Target, RNA 2',3'-cyclic phosphodiesterase from Pseudonocardia: MPLVSRFVALVPPPEVRAAIRALLPSAPQVRWTAPAQWHVTLRFLGQADPPDLAAIAQGTAPFTLAVRGAGRFDDRVLWAALAGETDRLHALAAALGAADYRPHLTLGFGSGLSPLVTALRELRTPPWTVREIVLFRSERGVYSPLGSWALSGP

Starting design, an 87-residue minibinder: MSRRERFRRRILELIRRSSAASAREFARLVIRNPEFLEAVMELARRSPRARRALRRFLRRHGKELAEEFGDPQVLALAYQAARGDDQ

Predicted structure:
């Protein structure tokens, strides 16, 4: 049986994903992730059950994010950096049970990423309002939404 | 012995062996137990020596890890966990 996992995430709206895509350079050393799969993980669950997502969403007001800049993990993972109301982003991830949360949007995998991080220093999108969280099932990297919850807090 | 301490010892065992088999077991533990990934983060934060070994392990066995994860973005989470206090 293939391993199945779940995670809770934010999904940038289509116009934000299009803005990111328009700014990505040609880079044959990178295996780019598909824009349709772009997300910001809030909590990786693996095979654990999620917390009460409805209660957490009801306690969280919508907030603003944008993409600004890029980074890398260990010259293997290229990611877009988040800006905006990032204190609220961290608080939401913590409420979902994430430890030592470092938000990112994975753009691709490769090697020799430092020049790309430099080239993407000016990567930025218009801001968007985060209005929901999504629970995803992942089977071999194919993501299926299991549900979504509106951020409706005060 | 606590579950967190058992995970810490297991992480050290797997990265010391540094084989295709140990990488596949590491990946299974991550997928099945989010607490295992938390233990990786804690170990990387507290021990520069373990952090370096963990980063080498992930780099060396990236293909086996990605295959066993089935989702290459979980590999990104593992690399993130191995940063420790590195900003």
């Amino acid at each position: 049986m293939p391993l199945v996992s779940r995670f809770v995430a934010l999904v940038p709206p289509p116009e934000v994903r299009a803005a990111i895509r328009a700014l990505l350079p040609s880079a044959p050393q990178v295996r780019w992730t598909a824009p349709a799969q772009w997300h910001v993980t809030l909590r990786f669950l693996g095979q654990a059950d999620p917390p009460d997502l409805a209660a957490i969403a009801q306690g969280t007001a919508p907030f603003t994010l944008a993409v600004r800049g890029a980074g890398r993990f260990d010259d293997r993972v290229l990611w877009a950096a988040l800006a905006g109301e990032t204190d609220r982003l961290h608080a939401l991830a913590a409420a979902l049970g994430a430890a030592d949360y470092r938000p990112h949007l994975t753009l691709g995998f490769g090697s020799g990423l430092s020049p790309l991080v430099t080239a993407l220093r000016e990567l930025r999108t218009p801001p968007w309002t985060v209005r929901e969280i999504v629970l995803f099932r992942s089977e071999r990297g194919v993501y299926s939404p299991l549900g979504s919850w509106a951020l409706s807090g005060p | 012995m606590s579950r967190r301490e058992r995970f810490r010892r297991r992480i050290l065992e797997l990265i010391r062996r540094s084989s295709a088999a140990s990488a596949r077991e590491f990946a299974r533990l991550v997928i099945r137990n989010p607490e295992f990934l938390e233990a990786v983060m804690e170990l990387a934060r507290r021990s520069p020596r373990a952090r370096r070994a963990l980063r080498r392990f992930l780099r060396r066995h990236g293909k086996e890890l990605a295959e066993e994860f089935g989702d290459p973005q979980v590999l990104a989470l593992a690399y993130q966990a191995a940063r420790g206090d590195d900003q």

The site spans target strands and loops. It offers aromatic surfaces (Phe44, Phe73, Phe109), polar groups (His39, His104, Thr106, Ser138, Tyr143) and neighboring opposite charges (Asp74, Arg76). The binder meets it mainly with helix 5 and the preceding loop. Every binding verdict here comes from scoring a predicted interface, so neither structures nor outcomes are measured.

## Candidate 1

Problem: How does Asp71Glu + Leu77Arg + Arg83Trp compare with the starting design?

Solution: It ranks far lower. The binder's loop residue Asp71 hydrogen-bonds to target Ser138 and Tyr143, while the longer glutamate keeps only Ser138. In helix 5, Arg77 puts a charged side chain against target Phe44, and Trp83 keeps target Phe73 while adding Asp74. The lost loop contacts may matter, but no mutation is isolated.

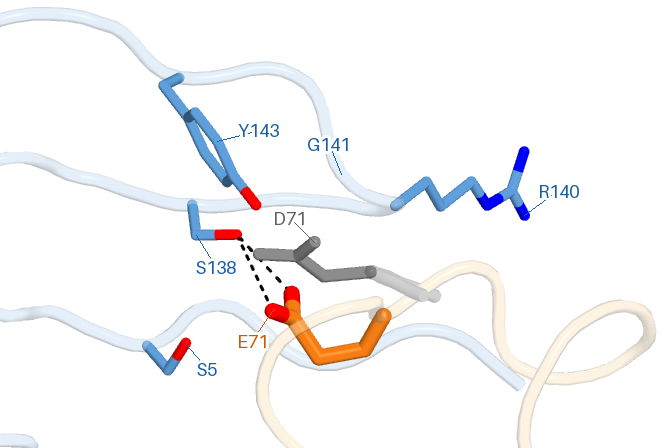
Asp71Glu, with the old side chain gray, the new one orange, and target residues including Ser138 and Tyr143 blue. Here and below, any dashes link polar atoms that lie close in one sampled model; some don't hold up in repeat predictions, and the text doesn't count them.

## Candidate 2

Problem: What does Ile31Val + Gln80Ala do to the starting design?

Solution: Computed binding goes up, and both mutations carry forward in the best design so far. In helix 2, Val31 retains target Leu3 and the backbone hydrogen bond to Gln47, which it now also rests against. Ala80 stays on target Phe73 but gives up Arg102. Binder Val30, Leu37 and Phe69 reach target Phe44, suggesting that smaller side chains let the binder settle differently.

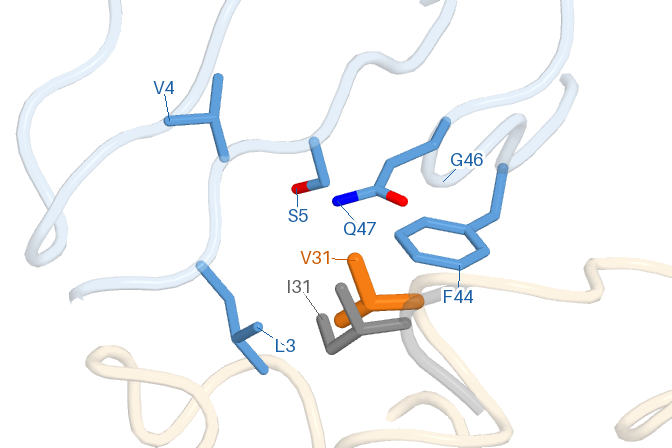
Ile31Val beside target Leu3, Phe44 and Gln47.

## Candidate 3

Problem: How does Val31His + Pro72Trp fare against the best design so far?

Solution: It is far less likely to bind, by the model. His31 keeps the backbone bond to target Gln47 but loses the packing there. Trp72 touches target Phe109, as proline does, and adds target Arg31. Proline may suit the start of helix 5 better, though the contacts hardly explain so large a drop.

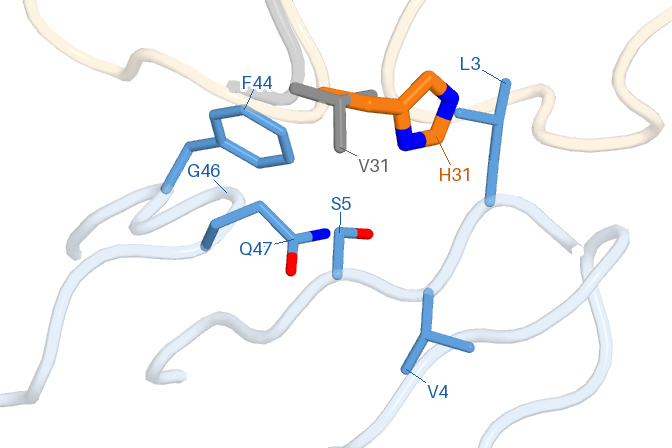
Val31His near target Leu3 and Gln47.

## Candidate 4

Problem: Where does Leu37Tyr + Arg59Glu + Arg83Asp rank?

Solution: It ranks lower. Asp83 turns a like-charge pairing with target Arg102 into a salt bridge. However, Tyr37 in helix 3 loses leucine's contact with target Phe44, and Glu59 in helix 4 brings negative charge near target Asp74. These costs plausibly outweigh the gain.

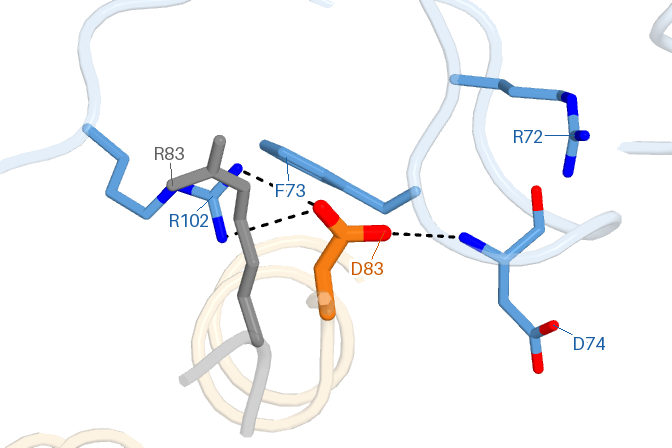
Arg83Asp with target Phe73, Asp74 and Arg102.

## Candidate 5

Problem: What follows from Leu77Gln + Gln87Glu?

Solution: Computed binding goes down. Leu77 lies against target Phe44, which polar glutamine only grazes. The binder's terminal residue 87 loses its faint contact with target Arg72 and Trp79. Weaker packing may contribute in this pose, but the cause is unsettled.

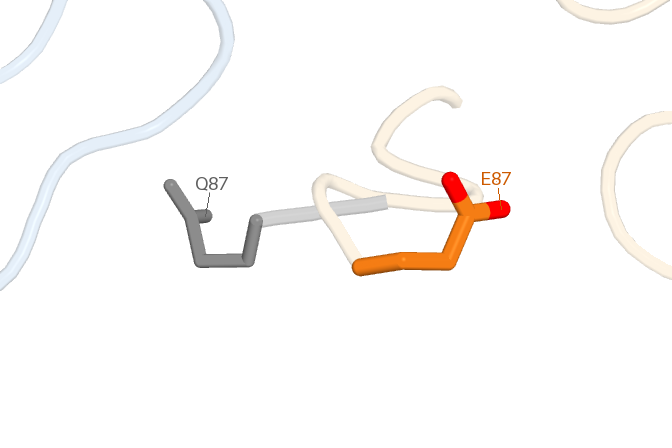
Gln87Glu, with the old binder laid onto the new pose and no target residue near enough to draw.

## Candidate 6

Problem: How does Gly62Glu + Gln73Glu + Gln87Glu fare?

Solution: It ranks higher and becomes the best design so far, with all three mutations kept. Where glycine has no steady partner, Glu62 in helix 4 forms a salt bridge with target Arg76. Binder position 73 switches its hydrogen bonds from target His39, Thr41 and Tyr143 to His104 and Thr106. Glu87 makes no lasting contact, so the other two are likelier contributors.

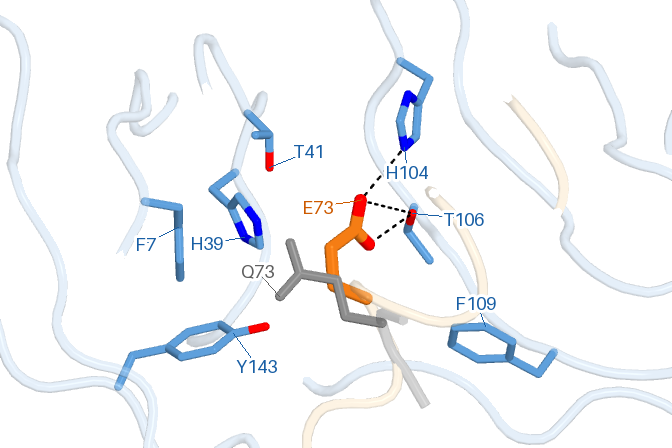
Gln73Glu among target His39, His104 and Thr106.

## Candidate 7

Problem: What is the effect of Phe69Met + Leu77Gln + Ala82Val?

Solution: Computed binding is about unchanged, and the mutations are not kept. Binder positions 69 and 82 lack steady contacts before and after. Gln77 again only brushes target Phe44, so leucine's packing seems dispensable in this setting.

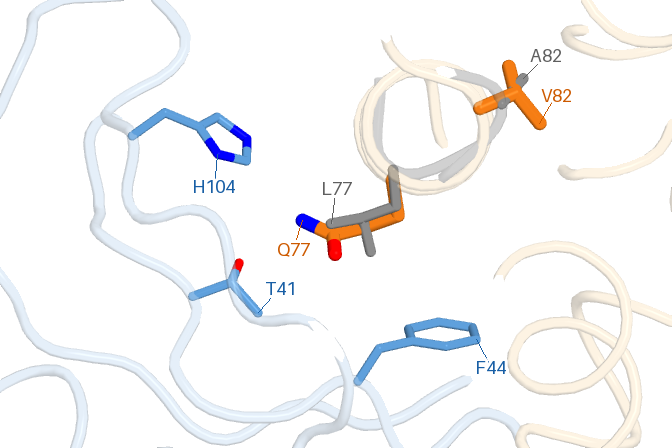
Leu77Gln + Ala82Val, with target Thr41, Phe44 and His104.

## Candidate 8

Problem: Where does Glu73Asp + Leu75Met + Ala80Ile land?

Solution: By the model, it is less likely to bind. The shorter Asp73 keeps target Thr106 but exchanges His104 for His39 and Thr41. Ile80 adds contact with target Arg102, while position 75 remains unengaged. Binder Arg59 loses its salt bridge to target Asp74, one possible cost.

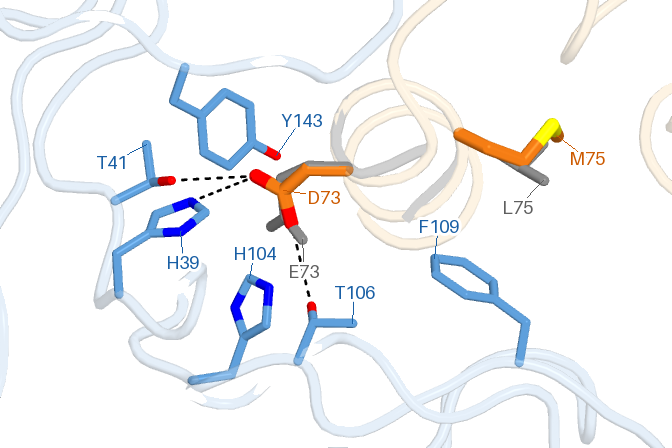
Glu73Asp + Leu75Met, with target His39, Thr41, His104 and Thr106.

## Candidate 9

Problem: What happens with Arg32Asn + Asp71Thr + Arg83Val?

Solution: The candidate ranks lower. Thr71 still bonds to target Ser138 but merely touches Tyr143, which again points to the value of aspartate's hydrogen bonds. Binder residue 32 shifts from target Leu3 to Gln47, and Val83 rests on target Phe73 and Asp74.

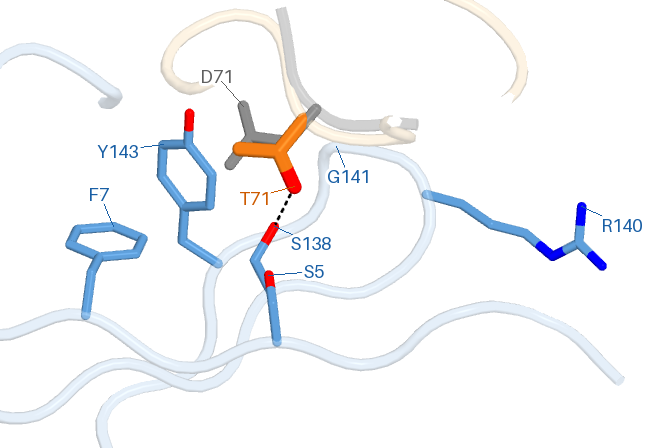
Asp71Thr beside target Ser138 and Tyr143.

## Candidate 10

Problem: How does Ser18Asn + Phe69Met compare?

Solution: It ranks about level and is not adopted. Neither position steadily touches the target with either side chain. The backbone bond to target Gln47 simply passes from binder Val31 to Arg32.

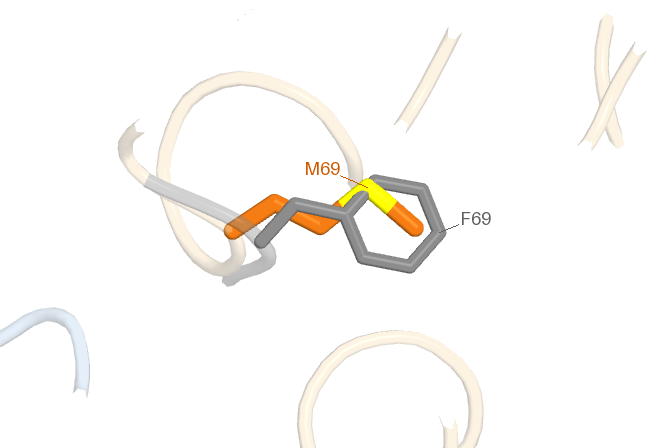
Phe69Met, with no target residue close enough to show.

## Candidate 11

Problem: What does Arg59Tyr + Gly70Tyr + Arg83Tyr do?

Solution: Computed binding goes down sharply. Tyr59 leans on target Arg76 but forfeits the salt bridge to Asp74. Tyr70 gains packing with target Arg140, and Tyr83 with target Asp74. These additions apparently cannot offset the lost charge pair or the loss of a flexible loop glycine.

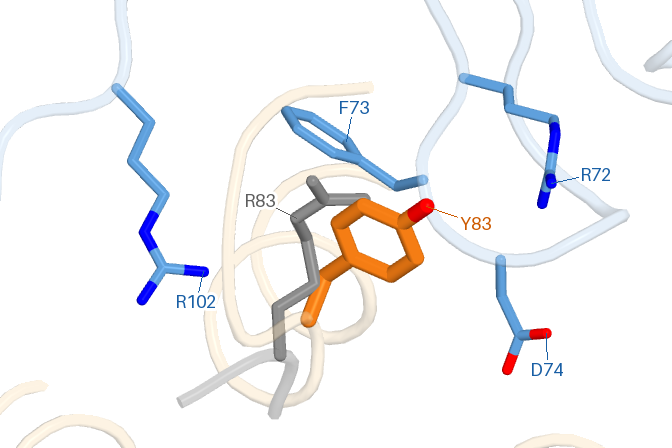
Arg83Tyr near target Phe73, Asp74 and Arg102.

## Candidate 12

Problem: Where does Pro34Met + Glu38Asp + Tyr79Arg rank?

Solution: It ranks much lower. In helix 3, Met34 adds contact with target Arg43, and Asp38 leaves target Ala99 for a salt bridge to that arginine. Tyr79 lies against target Asp74 and Arg76, whereas Arg79 pairs with the first but faces like charge in the second. That repulsion, or losing proline's rigidity, may outweigh the new bridges.

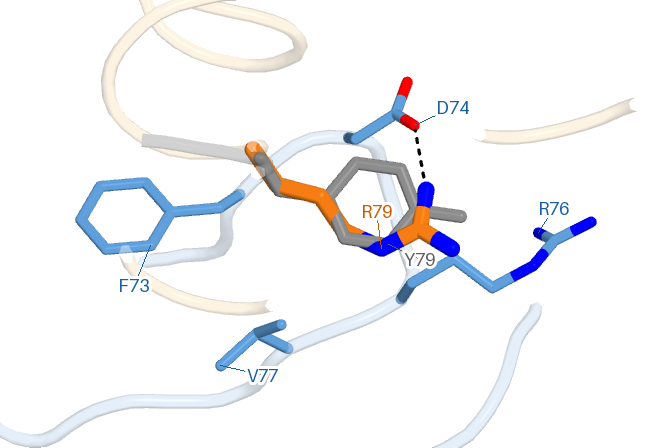
Tyr79Arg beside target Asp74 and Arg76.

## Candidate 13

Problem: What comes of Asp71Tyr + Ala76Tyr?

Solution: The model finds binding far less likely. Tyr71 loses the hydrogen bonds to target Ser138 and Tyr143. Binder Tyr76 keeps alanine's partners, target Val77 and Phe109, and adds target Arg76. Binder Pro72 and Leu77 lose their packing, suggesting that the extra bulk displaces helix 5.

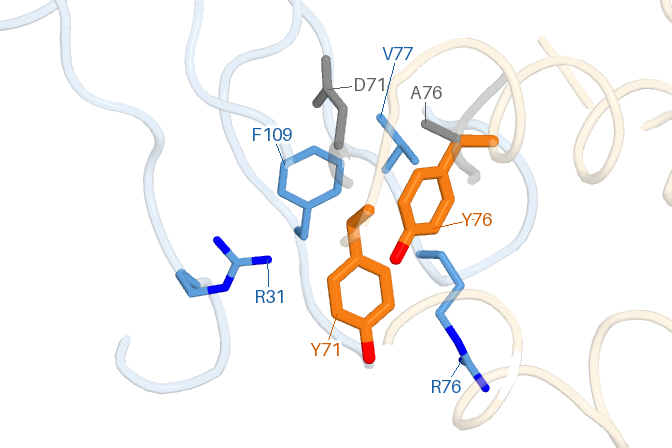
Asp71Tyr + Ala76Tyr, with the old binder laid onto the new pose near target Val77 and Phe109.

## Candidate 14

Problem: How does Arg32Glu + Glu35Asp fare?

Solution: Computed binding holds roughly steady, and the best design so far stays. Glu32 gives up target Leu3 and only skims Gln47, while position 35 has no stable partner either way. Both seem peripheral.

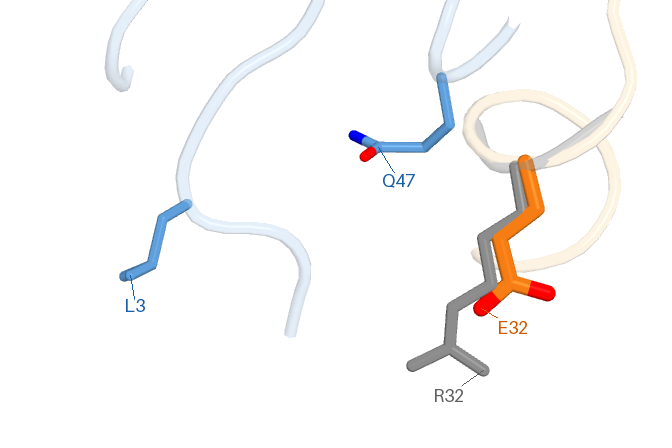
Arg32Glu with target Leu3 and Gln47.

## Candidate 15

Problem: What is the effect of Asp71Leu + Tyr79Glu + Ala80Trp?

Solution: This candidate ranks far lower. The model cannot place it reliably, so its contacts are unknown. Chemically, leucine cannot replace aspartate's bonds to target Ser138 and Tyr143, glutamate could repel target Asp74, and tryptophan might crowd target Phe73.

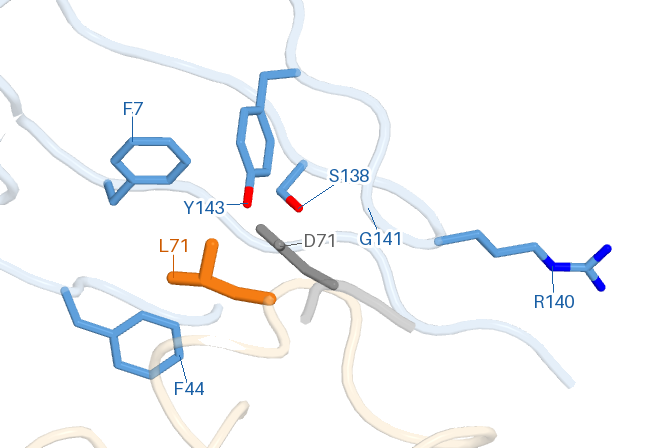
Asp71Leu, with target Ser138, Gly141 and Tyr143.

## Candidate 16

Problem: What happens with Arg32Tyr + Gly70Tyr + Leu75Ile?

Solution: Computed binding falls steeply. Tyr32 adds contact with target Gln47, Tyr70 makes a backbone bond to target Gly141, and Ile75 reaches target Phe109. Yet binder Asp71, Ala76 and Arg83 lose packing on target Gly141, Phe109 and Phe73, respectively. As in candidate 11, replacing Gly70 may strain the loop.

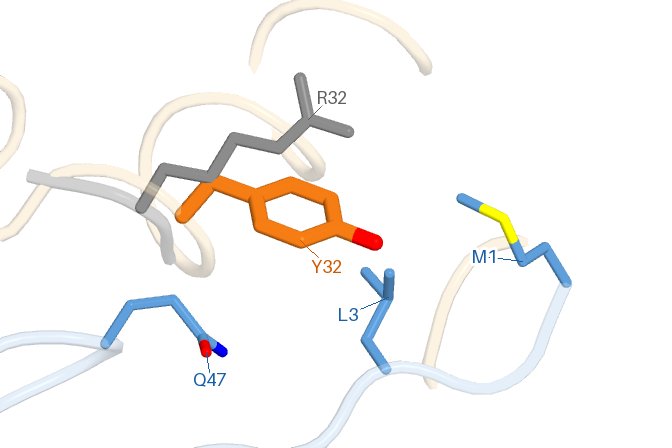
Arg32Tyr near target Met1, Leu3 and Gln47.

## Candidate 17

Problem: How does Glu67Ser + Glu73Arg + Ala80Ser compare?

Solution: It is much less likely to bind, by the model. Arg73 abandons target His104 and Thr106 for Thr33, Gln37, His39 and Tyr143. Ser67 loses a glancing contact with target Arg140, and Ser80 stays on target Phe73. The longer, oppositely charged residue 73 is a plausible cause.

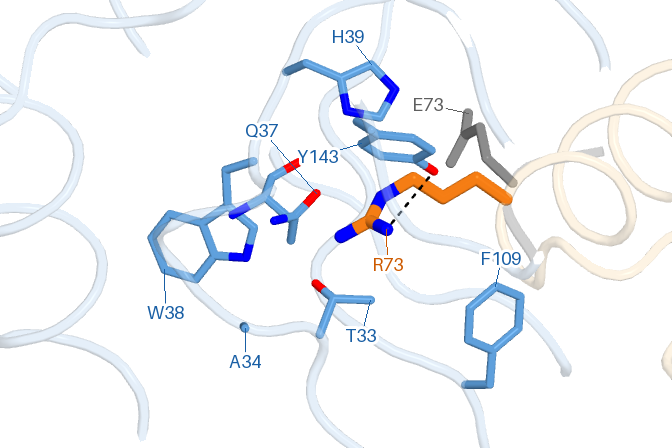
Glu73Arg among target Thr33, Gln37, His39 and Tyr143.

## What the predictions favor

The overall best is candidate 6, which carries Ile31Val + Gly62Glu + Gln73Glu + Gln80Ala + Gln87Glu. It ranks higher than the start and has a confidently predicted interface.

Final design: MSRRERFRRRILELIRRSSAASAREFARLVVRNPEFLEAVMELARRSPRARRALRRFLRRHEKELAEEFGDPEVLALAYAAARGDDE

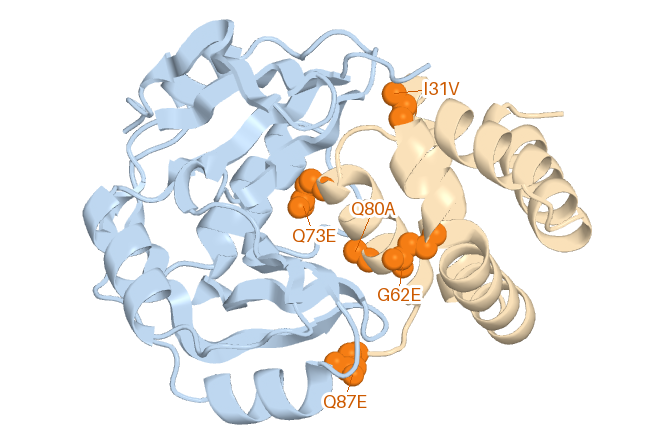
The final complex, with the target pale blue, the binder pale orange and side chains that differ from the start as orange spheres.

Because mutations come in groups, preferences at single positions are inferences. The predictions favor a polar anchor of binder Asp71 bonded to target Ser138 and Tyr143, with binder Glu73 reaching target His104 and Thr106. They also favor complementary charges on helix 4: Arg55 and Arg59 toward target Asp74, and Glu62 toward target Arg76.

Around these, the predictions favor compact nonpolar binder residues: Val31 on target Leu3, Pro34 on Leu45, Pro72 and Ala76 on Phe109, Val74 and Leu77 on Phe44, and Ala80 on Phe73. Uncharged binder Tyr79 suits the target's Asp74 and Arg76 pair. The model disfavors designs that replace Asp71, reverse the charge at binder position 59 or 73, add charge at 79, or put large aromatics at 70, 72, 76 or 80, even when new contacts appear.